# Designing a minibinder against the antitoxin HigA

This site posed the problem of covering nonpolar patches with charges at their edges. The target, the HTH-type transcriptional regulator and antitoxin HigA from Rhodospira, presented a largely acidic helical surface with exposed aliphatic side chains, then a proline-rich loop leading to a mixed aromatic and polar surface. A binder had to bury the hydrocarbon without stranding the charged groups.

Target sequence: MPPVTVHPIRTDADHRAALARIEHLMAADTPADDDELTVLAALVEDWEDRHIPMAPPEPLAAIRFRMEQQGLTLDDLAPLLGGQARAEDVLAGRRDLTVPMIRALRDHLGIPADVLIGHGPASAA

Starting minibinder, 88 residues: MSEEFLKEYQQRFKAARKLYDNGISLTSALRIVLFNFFERAEKILGVSPEEAEEIAIELFQKFFPDFSKEEAEDEVRYQYLYYKSYQQ

Here is the predicted structure of the unmutated complex.
Amino acid sequence: MPPVTVHPIRTDADHRAALARIEHLMAADTPADDDELTVLAALVEDWEDRHIPMAPPEPLAAIRFRMEQQGLTLDDLAPLLGGQARAEDVLAGRRDLTVPMIRALRDHLGIPADVLIGHGPASAA
Amino acid sequence: MSEEFLKEYQQRFKAARKLYDNGISLTSALRIVLFNFFERAEKILGVSPEEAEEIAIELFQKFFPDFSKEEAEDEVRYQYLYYKSYQQ
């Protein structure tokens, strides 16, 4: 097995360089590079676990983004969230998402349930 | 979407599967491929987000056939939303 030379990831620039090398190796798909690719990917994973929030997007941000992407308005969301007043409260952060709301948002806006509940309220923290 | 572009990303998804098989988390392996894929699909090819997601789901299913269609959809849609939250 040929030797592999890798550098620790200490900075954002190191992280970007590692990602660029990984992308190059993935495009080449050379079996001899599989060890280097795996080592680099492990270093990137470790660095990201320590330095970049791995939490899913905030639920309300995901909802707003899908609304903009699909050209949806508050009126379009109201039936999904139990009425216009309730939808206003949800989008303003005054009301939490319920399980029925999460199901409706998943089914109609294509937002995975984990995004809608996996970054739950930070009140316990 | 050109045949050359799709062939390139089939190769990258194959590599992502190897990473997953070698112990890299699914999330990390897919993030590496999908962030680049979504950026190029959106900014270079002008593909709609919906079309980009559909293509990514098909590529994911091809190389990760042990996952259900619903799991593939959830993972790709999660990754897209994460990608968009990381753009400035």
């Amino acid at each position: 097995m040929p030797p592999v030379t890798v550098h620790p990831i200490r900075t954002d620039a190191d992280h970007r360089a590692a990602l660029a090398r990984i992308e190059h190796l993935m495009a080449a798909d050379t079996p001899a590079d599989d060890d280097e690719l795996t080592v680099l990917a492990a270093l990137v994973e470790d660095w990201e676990d320590r330095h970049i929030p791995m939490a899913p997007p905030e639920p309300l941000a995901a909802i707003r983004f899908r609304m903009e992407q699909q050209g949806l308005t508050l009126d379009d969301l109201a039936p999904l969230l139990g009425g216009q007043a309730r939808a206003e409260d949800v989008l303003a952060g005054r009301r939490d998402l319920t399980v029925p709301m999460i199901r409706a948002l998943r089914d109609h806006l294509g937002i995975p349930a984990d995004v809608l509940i996996g970054h739950g309220p930070a009140s316990a923290a | 979407m050109s045949e050359e572009f799709l062939k390139e990303y089939q190769q990258r998804f194959k590599a992502a599967r190897k990473l997953y098989d070698n112990g890299i988390s699914l999330t990390s392996a897919l993030r590496i491929v999908l962030f680049n894929f979504f950026e190029r699909a959106e900014k270079i090819l002008g593909v709609s987000p919906e079309e980009a997601e559909e293509i990514a789901i098909e590529l994911f299913q091809k190389f990760f056939p042990d996952f259900s269609k619903e799991e593939a959809e959830d993972e790709v849609r999660y990754q897209y939303l994460y990608y968009k939250s990381y753009q400035q």

Binder helices 1 and 2 lay across the acidic surface, around target M26 and E45, while helices 3 and 4 reached target F65 and its neighbours. Each step changed the running best. All structures and outcomes here are model predictions, with no experimental test behind them.

## 1. I24→V, E53→K, Y78→D

Consider I24→V, E53→K and Y78→D: predicted affinity fell far below that of the starting design, which remained the running best. No reliable binding arrangement emerged. Binder I24, in the loop after helix 1, had covered target A41 and A42; E53 in helix 3 had paired with target R66; and Y78 in helix 4 had lain against target P56 and V115. Less hydrocarbon, a reversed charge and a carboxylate on a greasy surface were all plausible liabilities.

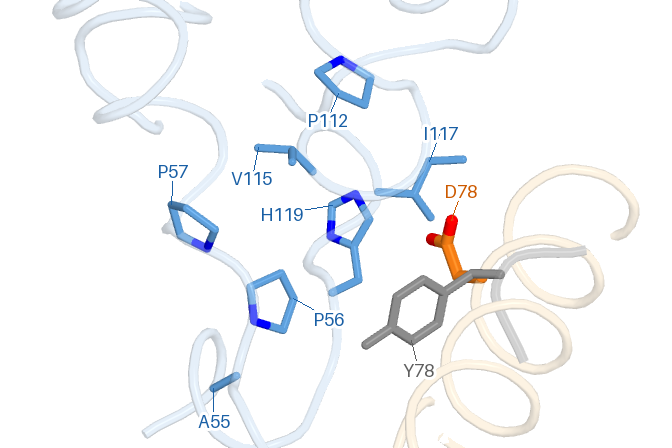
Y78→D near target P56, P112 and V115, with the old side chain gray, the new one orange and target residues blue. The close-ups each come from a single predicted structure, whose polar contacts are dashed; a bond that most other predictions lack is treated as absent in the text.

## 2. Q11→F, I32→W, K84→L

With Q11→F, I32→W and K84→L installed, the binder was predicted to be far inferior, and was set aside. Q11 in helix 1 had touched target D29, I32 in helix 2 target I22 and M26, and K84 in helix 4 target F65. The variant could not be placed with confidence. Tryptophan may have been too bulky, but its effect was not isolated.

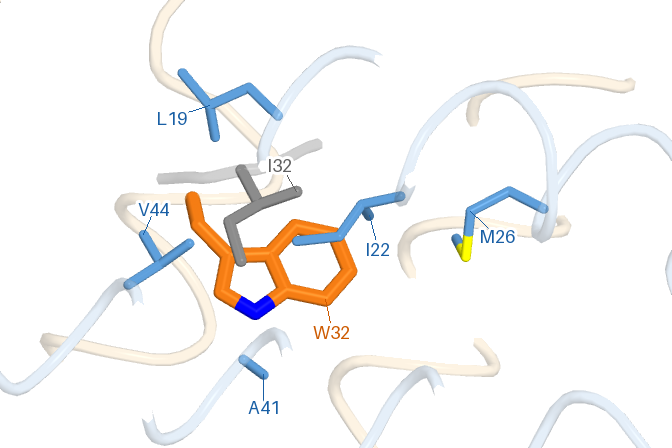
I32→W beside target I22, M26 and A41.

## 3. A16→P

Taken alone, A16→P was expected to bind less tightly, and was dropped. Binder A16 had only grazed target M26, yet the modelled complex became uncertain. Proline lacks an amide hydrogen and may have distorted helix 1.

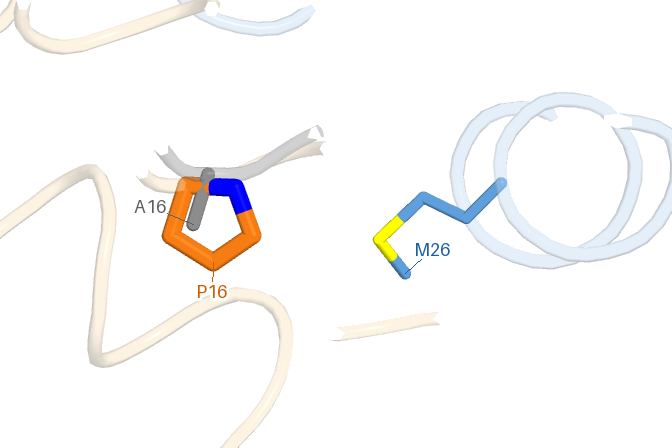
A16→P near target M26.

## 4. I32→L

Once I32→L was in the sequence, predicted affinity was higher, giving a new running best. Leucine met the same target residues, I22 and M26, and binder R12 gained contact with target A27. Moving the branch away from the backbone probably suited the helix or the patch better, though the contacts could not distinguish these explanations.

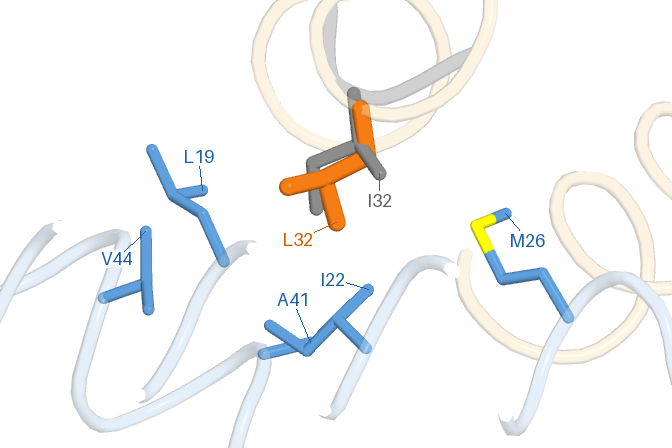
I32→L beside target I22 and M26.

## 5. Q11→H, I24→F, R31→Y

Q11→H, I24→F and R31→Y together were a probable large impairment in the model, and were discarded. No dependable complex was found. Binder Q11 had been marginal by then, but I24 had covered target A41 and A42, where a ring might not fit. Tyrosine also could not reproduce the salt bridge from R31, in helix 2, to target E48.

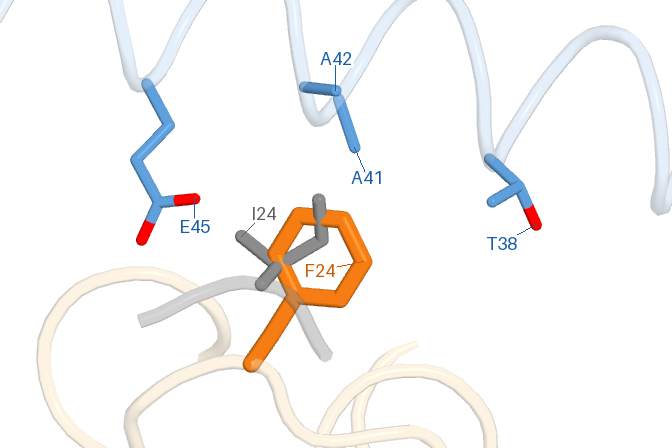
I24→F near target A41, A42 and E45.

## 6. P49→L, Y80→D, Y86→L

Consider P49→L, Y80→D and Y86→L: computed affinity was lowered, so the running best stood. In helix 3, L49 touched target Q69 as proline had. In helix 4, D80 remained peripheral, while L86 barely reached target I52, on which tyrosine had rested. Binder V33 and Y78 also lost target M26 and V115, respectively. Poorer nonpolar coverage may have outweighed a new salt bridge from binder R12 to target E23.

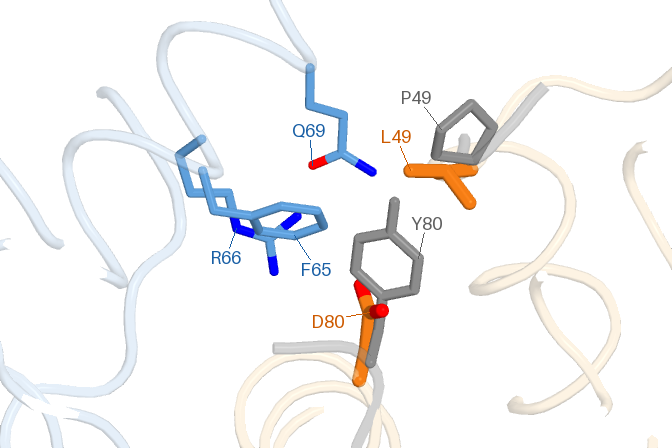
Y80→D and P49→L near target F65, R66 and Q69.

## 7. E50→L, Y80→Q, Y82→L

With E50→L, Y80→Q and Y82→L installed, the binder was predicted to be superior, and became the running best. L50 in helix 3 kept the contact with target Q69. Where both tyrosines had only skimmed the surface, Q80 lay against target F65 and hydrogen-bonded to Q69, and L82 settled on target M54 and P57. Binder R31 and F35 also reached target M54. Smaller side chains may have let helix 4 seat more closely, although the credit belonged to the set.

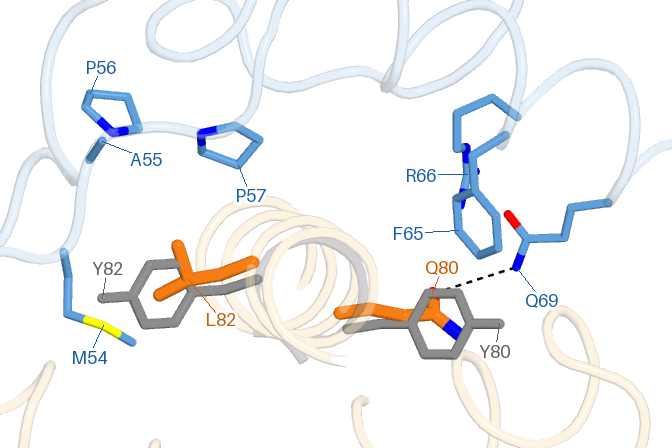
Y82→L and Y80→Q with target M54, P57, F65 and Q69.

## 8. A16→R

On its own, A16→R was expected to bind far less tightly, and was rejected. Arginine replaced a glancing contact with target M26 by a salt bridge to target E48, but in a shifted complex. Binder R12 lost target M26, and binder L19 lost target L37 and T38. The ion pair apparently could not compensate for the rearranged packing.

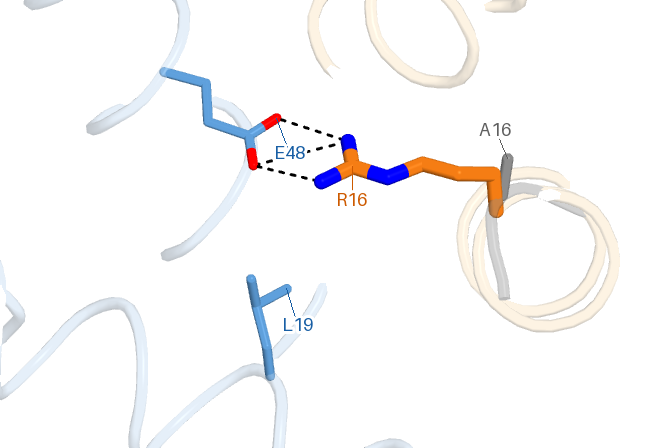
A16→R with target L19 and E48, the old binder laid onto the new pose.

## 9. S28→T, P49→G

Once S28→T and P49→G were in, predicted affinity was higher, and both were carried forward. T28 in helix 2 preserved serine's hydrogen bond and packing with target E45, while adding a methyl group. G49 barely reached target Q69, giving up proline's backbone hydrogen bond to it and contact with target F65. Binder R12 gained a salt bridge to target E23, but binder E53 lost a hydrogen bond to target Q69. These contacts did not readily explain the gain.

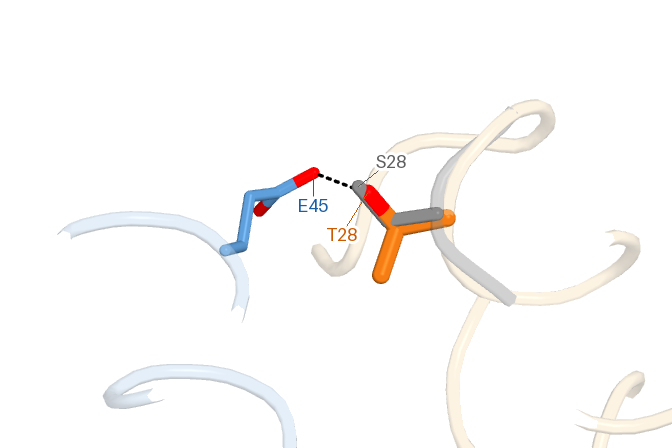
S28→T beside target E45.

## 10. I24→K, S85→F, Y86→V

I24→K, S85→F and Y86→V were a probable impairment to predicted binding, and were not kept. K24 traded coverage of target A41 and A42 for a salt bridge to target E45, while binder S25 lost a hydrogen bond to that glutamate. F85 reached target P57, A61 and F65, well beyond serine, but V86 gave up tyrosine's packing on target M54 and hydrogen bond to the A55 backbone. The new contacts seemingly did not repay the losses.

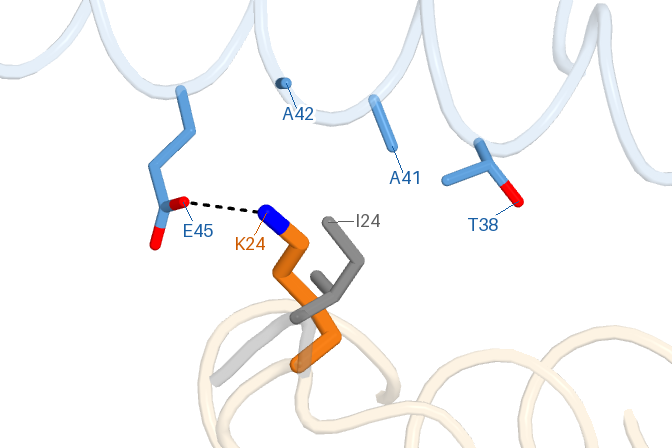
I24→K near target A41, A42 and E45.

## 11. L32→K, G49→E, Y78→W

Consider L32→K, G49→E and Y78→W: predicted affinity dropped sharply, leaving the running best in place. The model settled on no convincing complex. Lysine put a charge where leucine had covered target I22 and M26, and tryptophan enlarged a ring already against target P57 and V115. Either might have been costly; binder G49 had contributed little direct contact.

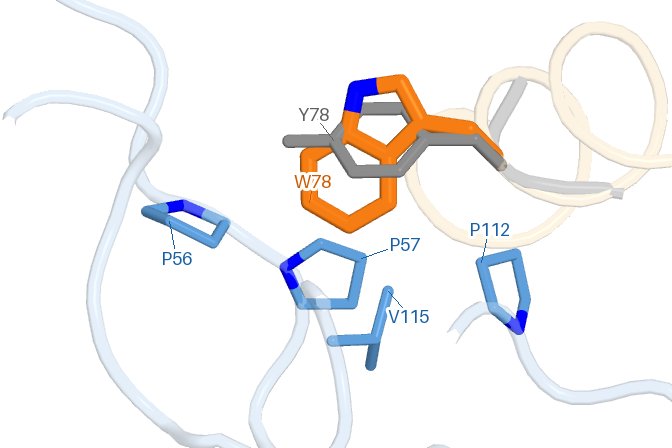
Y78→W near target P56, P57 and V115, the variant laid onto the earlier design's pose.

## 12. K18→R, L50→Q, E53→W

With K18→R, L50→Q and E53→W installed, the binder was predicted to be much inferior, and was dropped. R18 in helix 1 kept lysine's salt bridge to target D34 and added one to D29. However, Q50 and W53 made no lasting contact, forfeiting the packing on target Q69 and Q70 and the pairing with R66. The binder shifted, perhaps because helix 3 had lost its hold.

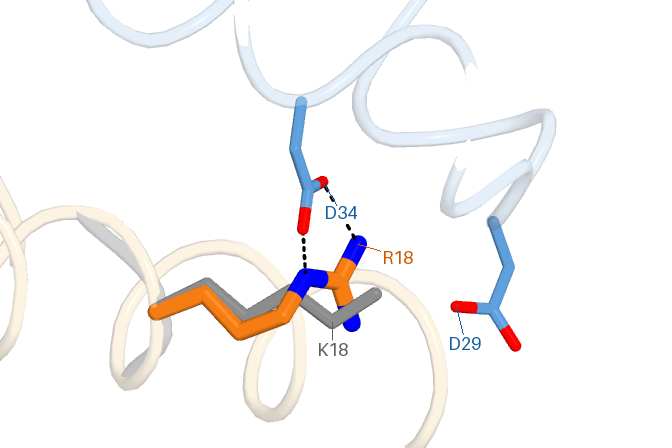
K18→R with target D29 and D34, the old binder laid onto the new pose.

## 13. Q11→K, K84→E, S85→K

Taken together, Q11→K, K84→E and S85→K were expected to bind more tightly, and gave a new running best. K11 kept contact with target D29, though not glutamine's hydrogen bond to the A28 backbone, and binder K18 gained a salt bridge to D29. E84 lay on target F65 as lysine had. K85, where serine had scarcely reached, ran along target P56 and P57 and hydrogen-bonded to the A55 and P56 backbone. Lysine's hydrocarbon stem and donor tip plausibly suited that loop, but no variant isolated this change.

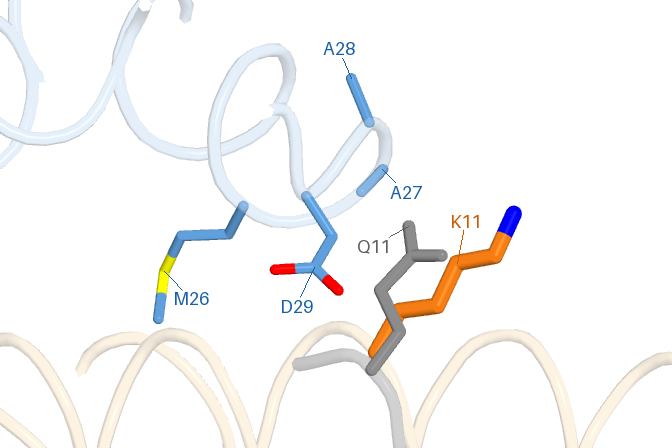
Q11→K beside target A27, A28 and D29.

## 14. R12→P

Once R12→P was in the sequence, predicted affinity was essentially unchanged, and arginine was retained. Proline touched the same target residues, M26 and A27, and binder L32 gained target A41. This helix 1 position apparently depended little on its charge.

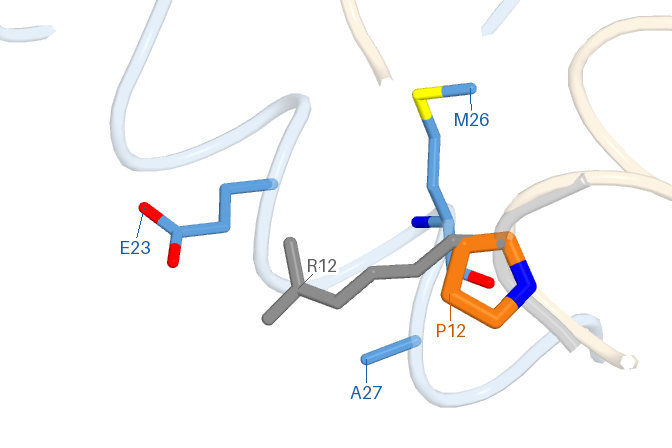
R12→P near target E23, M26 and A27.

## 15. I24→A, E53→R, L81→M

I24→A, E53→R and L81→M were a probable severe impairment in the model, and were discarded. The variant had no well-defined placement. Alanine offered less cover for target A41 and A42, arginine set a like charge by target R66, and flexible methionine replaced a leucine nestled among target P57, A62, F65 and V115. Their separate costs were unknown.

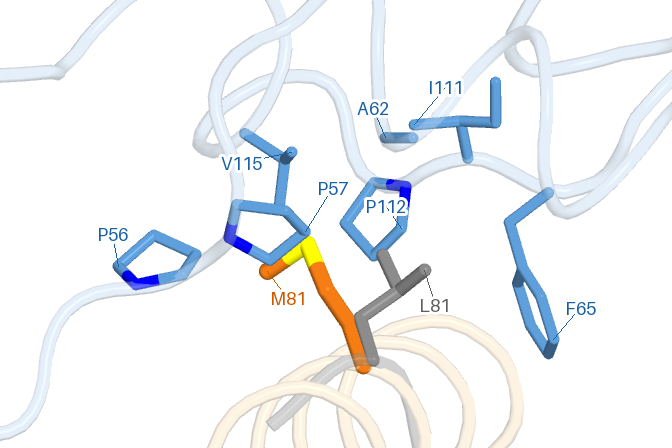
L81→M near target P57, A62, F65 and V115, the variant laid onto the earlier design's pose.

## 16. D74→Q, L81→I

Consider D74→Q and L81→I: computed affinity was lowered, and neither was kept. Position 74 in helix 4 only brushed target P112, before and after. I81 retained target P57 and F65 but lost A62 and V115, suggesting that isoleucine's branching filled this hollow less well.

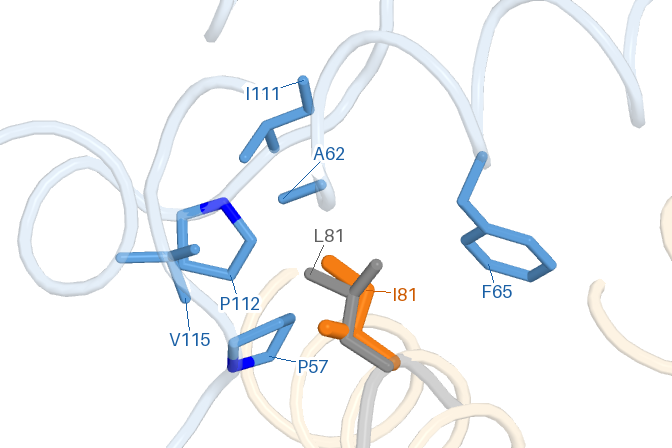
L81→I among target P57, A62, F65 and V115.

## 17. K18→Y, K85→Y

With K18→Y and K85→Y installed, the binder was predicted to be far inferior, and the lysines stayed. Y18 touched target D34 but lost the salt bridges to it and D29; binder K14 also lost its bridge to target D29. Y85 rested on target P57 and A61 without the backbone hydrogen bonds. Ring packing was probably a poor substitute for these polar interactions.

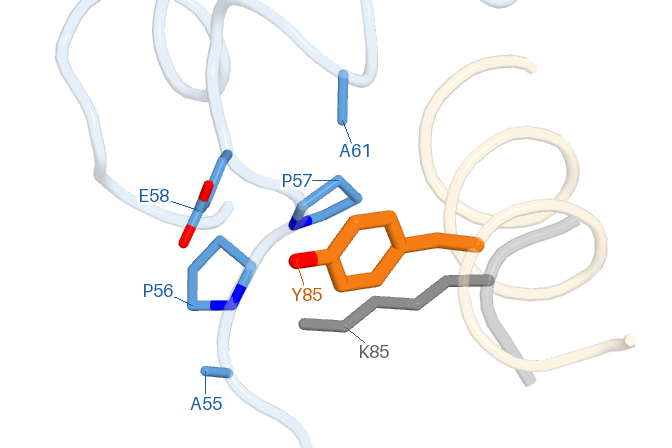
K85→Y near target A55, P56, P57 and A61.

## 18. A15→L, D74→A, L81→K

As a group, A15→L, D74→A and L81→K were expected to bind far less tightly, and were rejected. L15 in helix 1 added target L37 to alanine's contact with M26, but the binder shifted, and neither A74 nor K81 held a stable contact. D74 had been peripheral, so the likelier cost was a charge replacing leucine in the hollow by target F65 and V115.

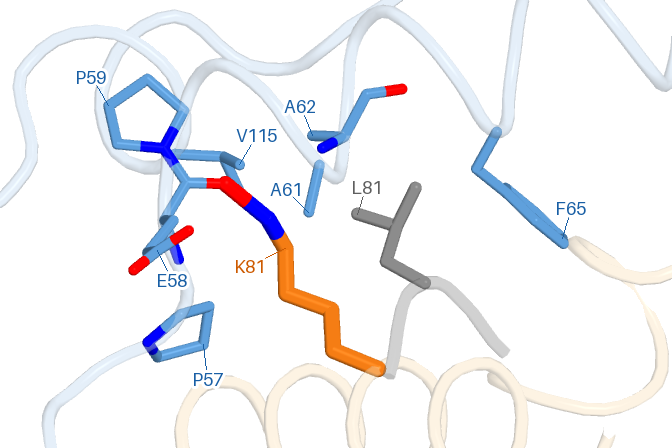
L81→K near target P57, A62, F65 and V115.

## What the target wants from a binder

The design from step 13 was the overall best, predicted to bind far better than the start and modelled with a confident interface. It carried Q11→K, S28→T, I32→L, P49→G, E50→L, Y80→Q, Y82→L, K84→E and S85→K.

Final sequence: MSEEFLKEYQKRFKAARKLYDNGISLTTALRLVLFNFFERAEKILGVSGLEAEEIAIELFQKFFPDFSKEEAEDEVRYQQLLYEKYQQ

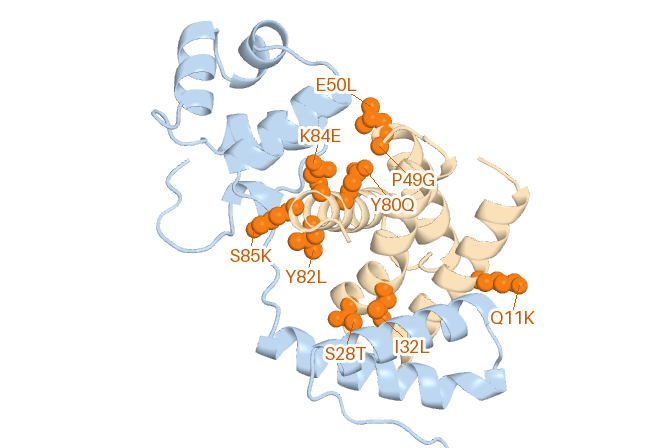
The final complex, with the target pale blue, the binder pale orange and side chains that differ from the start as orange spheres.

The predictions favored aliphatic side chains on the nonpolar patches: binder L32 on target I22 and M26, binder L19 and I24 around target A41, and binder L81 between target F65 and V115. Shape mattered, with leucine preferred to isoleucine at 32 and probably at 81. Binder Y78, L82 and Y86 covered the target's proline-rich loop.

Around these patches, the favored design matched polar partners. Binder K14 and K18 faced the target's D29/D34 pair, the hydroxyls of binder S25 and T28 met target E45, and binder R31 paired with target E48. Binder E53 and Q80 engaged target R66, while binder K85 donated hydrogen bonds to the target loop's backbone.

Most of these preferences were inferred from grouped changes. With that caveat, the predictions argued against charges on the nonpolar patches, large rings at binder positions 24 and 32, losing the acid at 53, and proline or arginine at 16. They also disfavored gaining a salt bridge at the expense of established packing.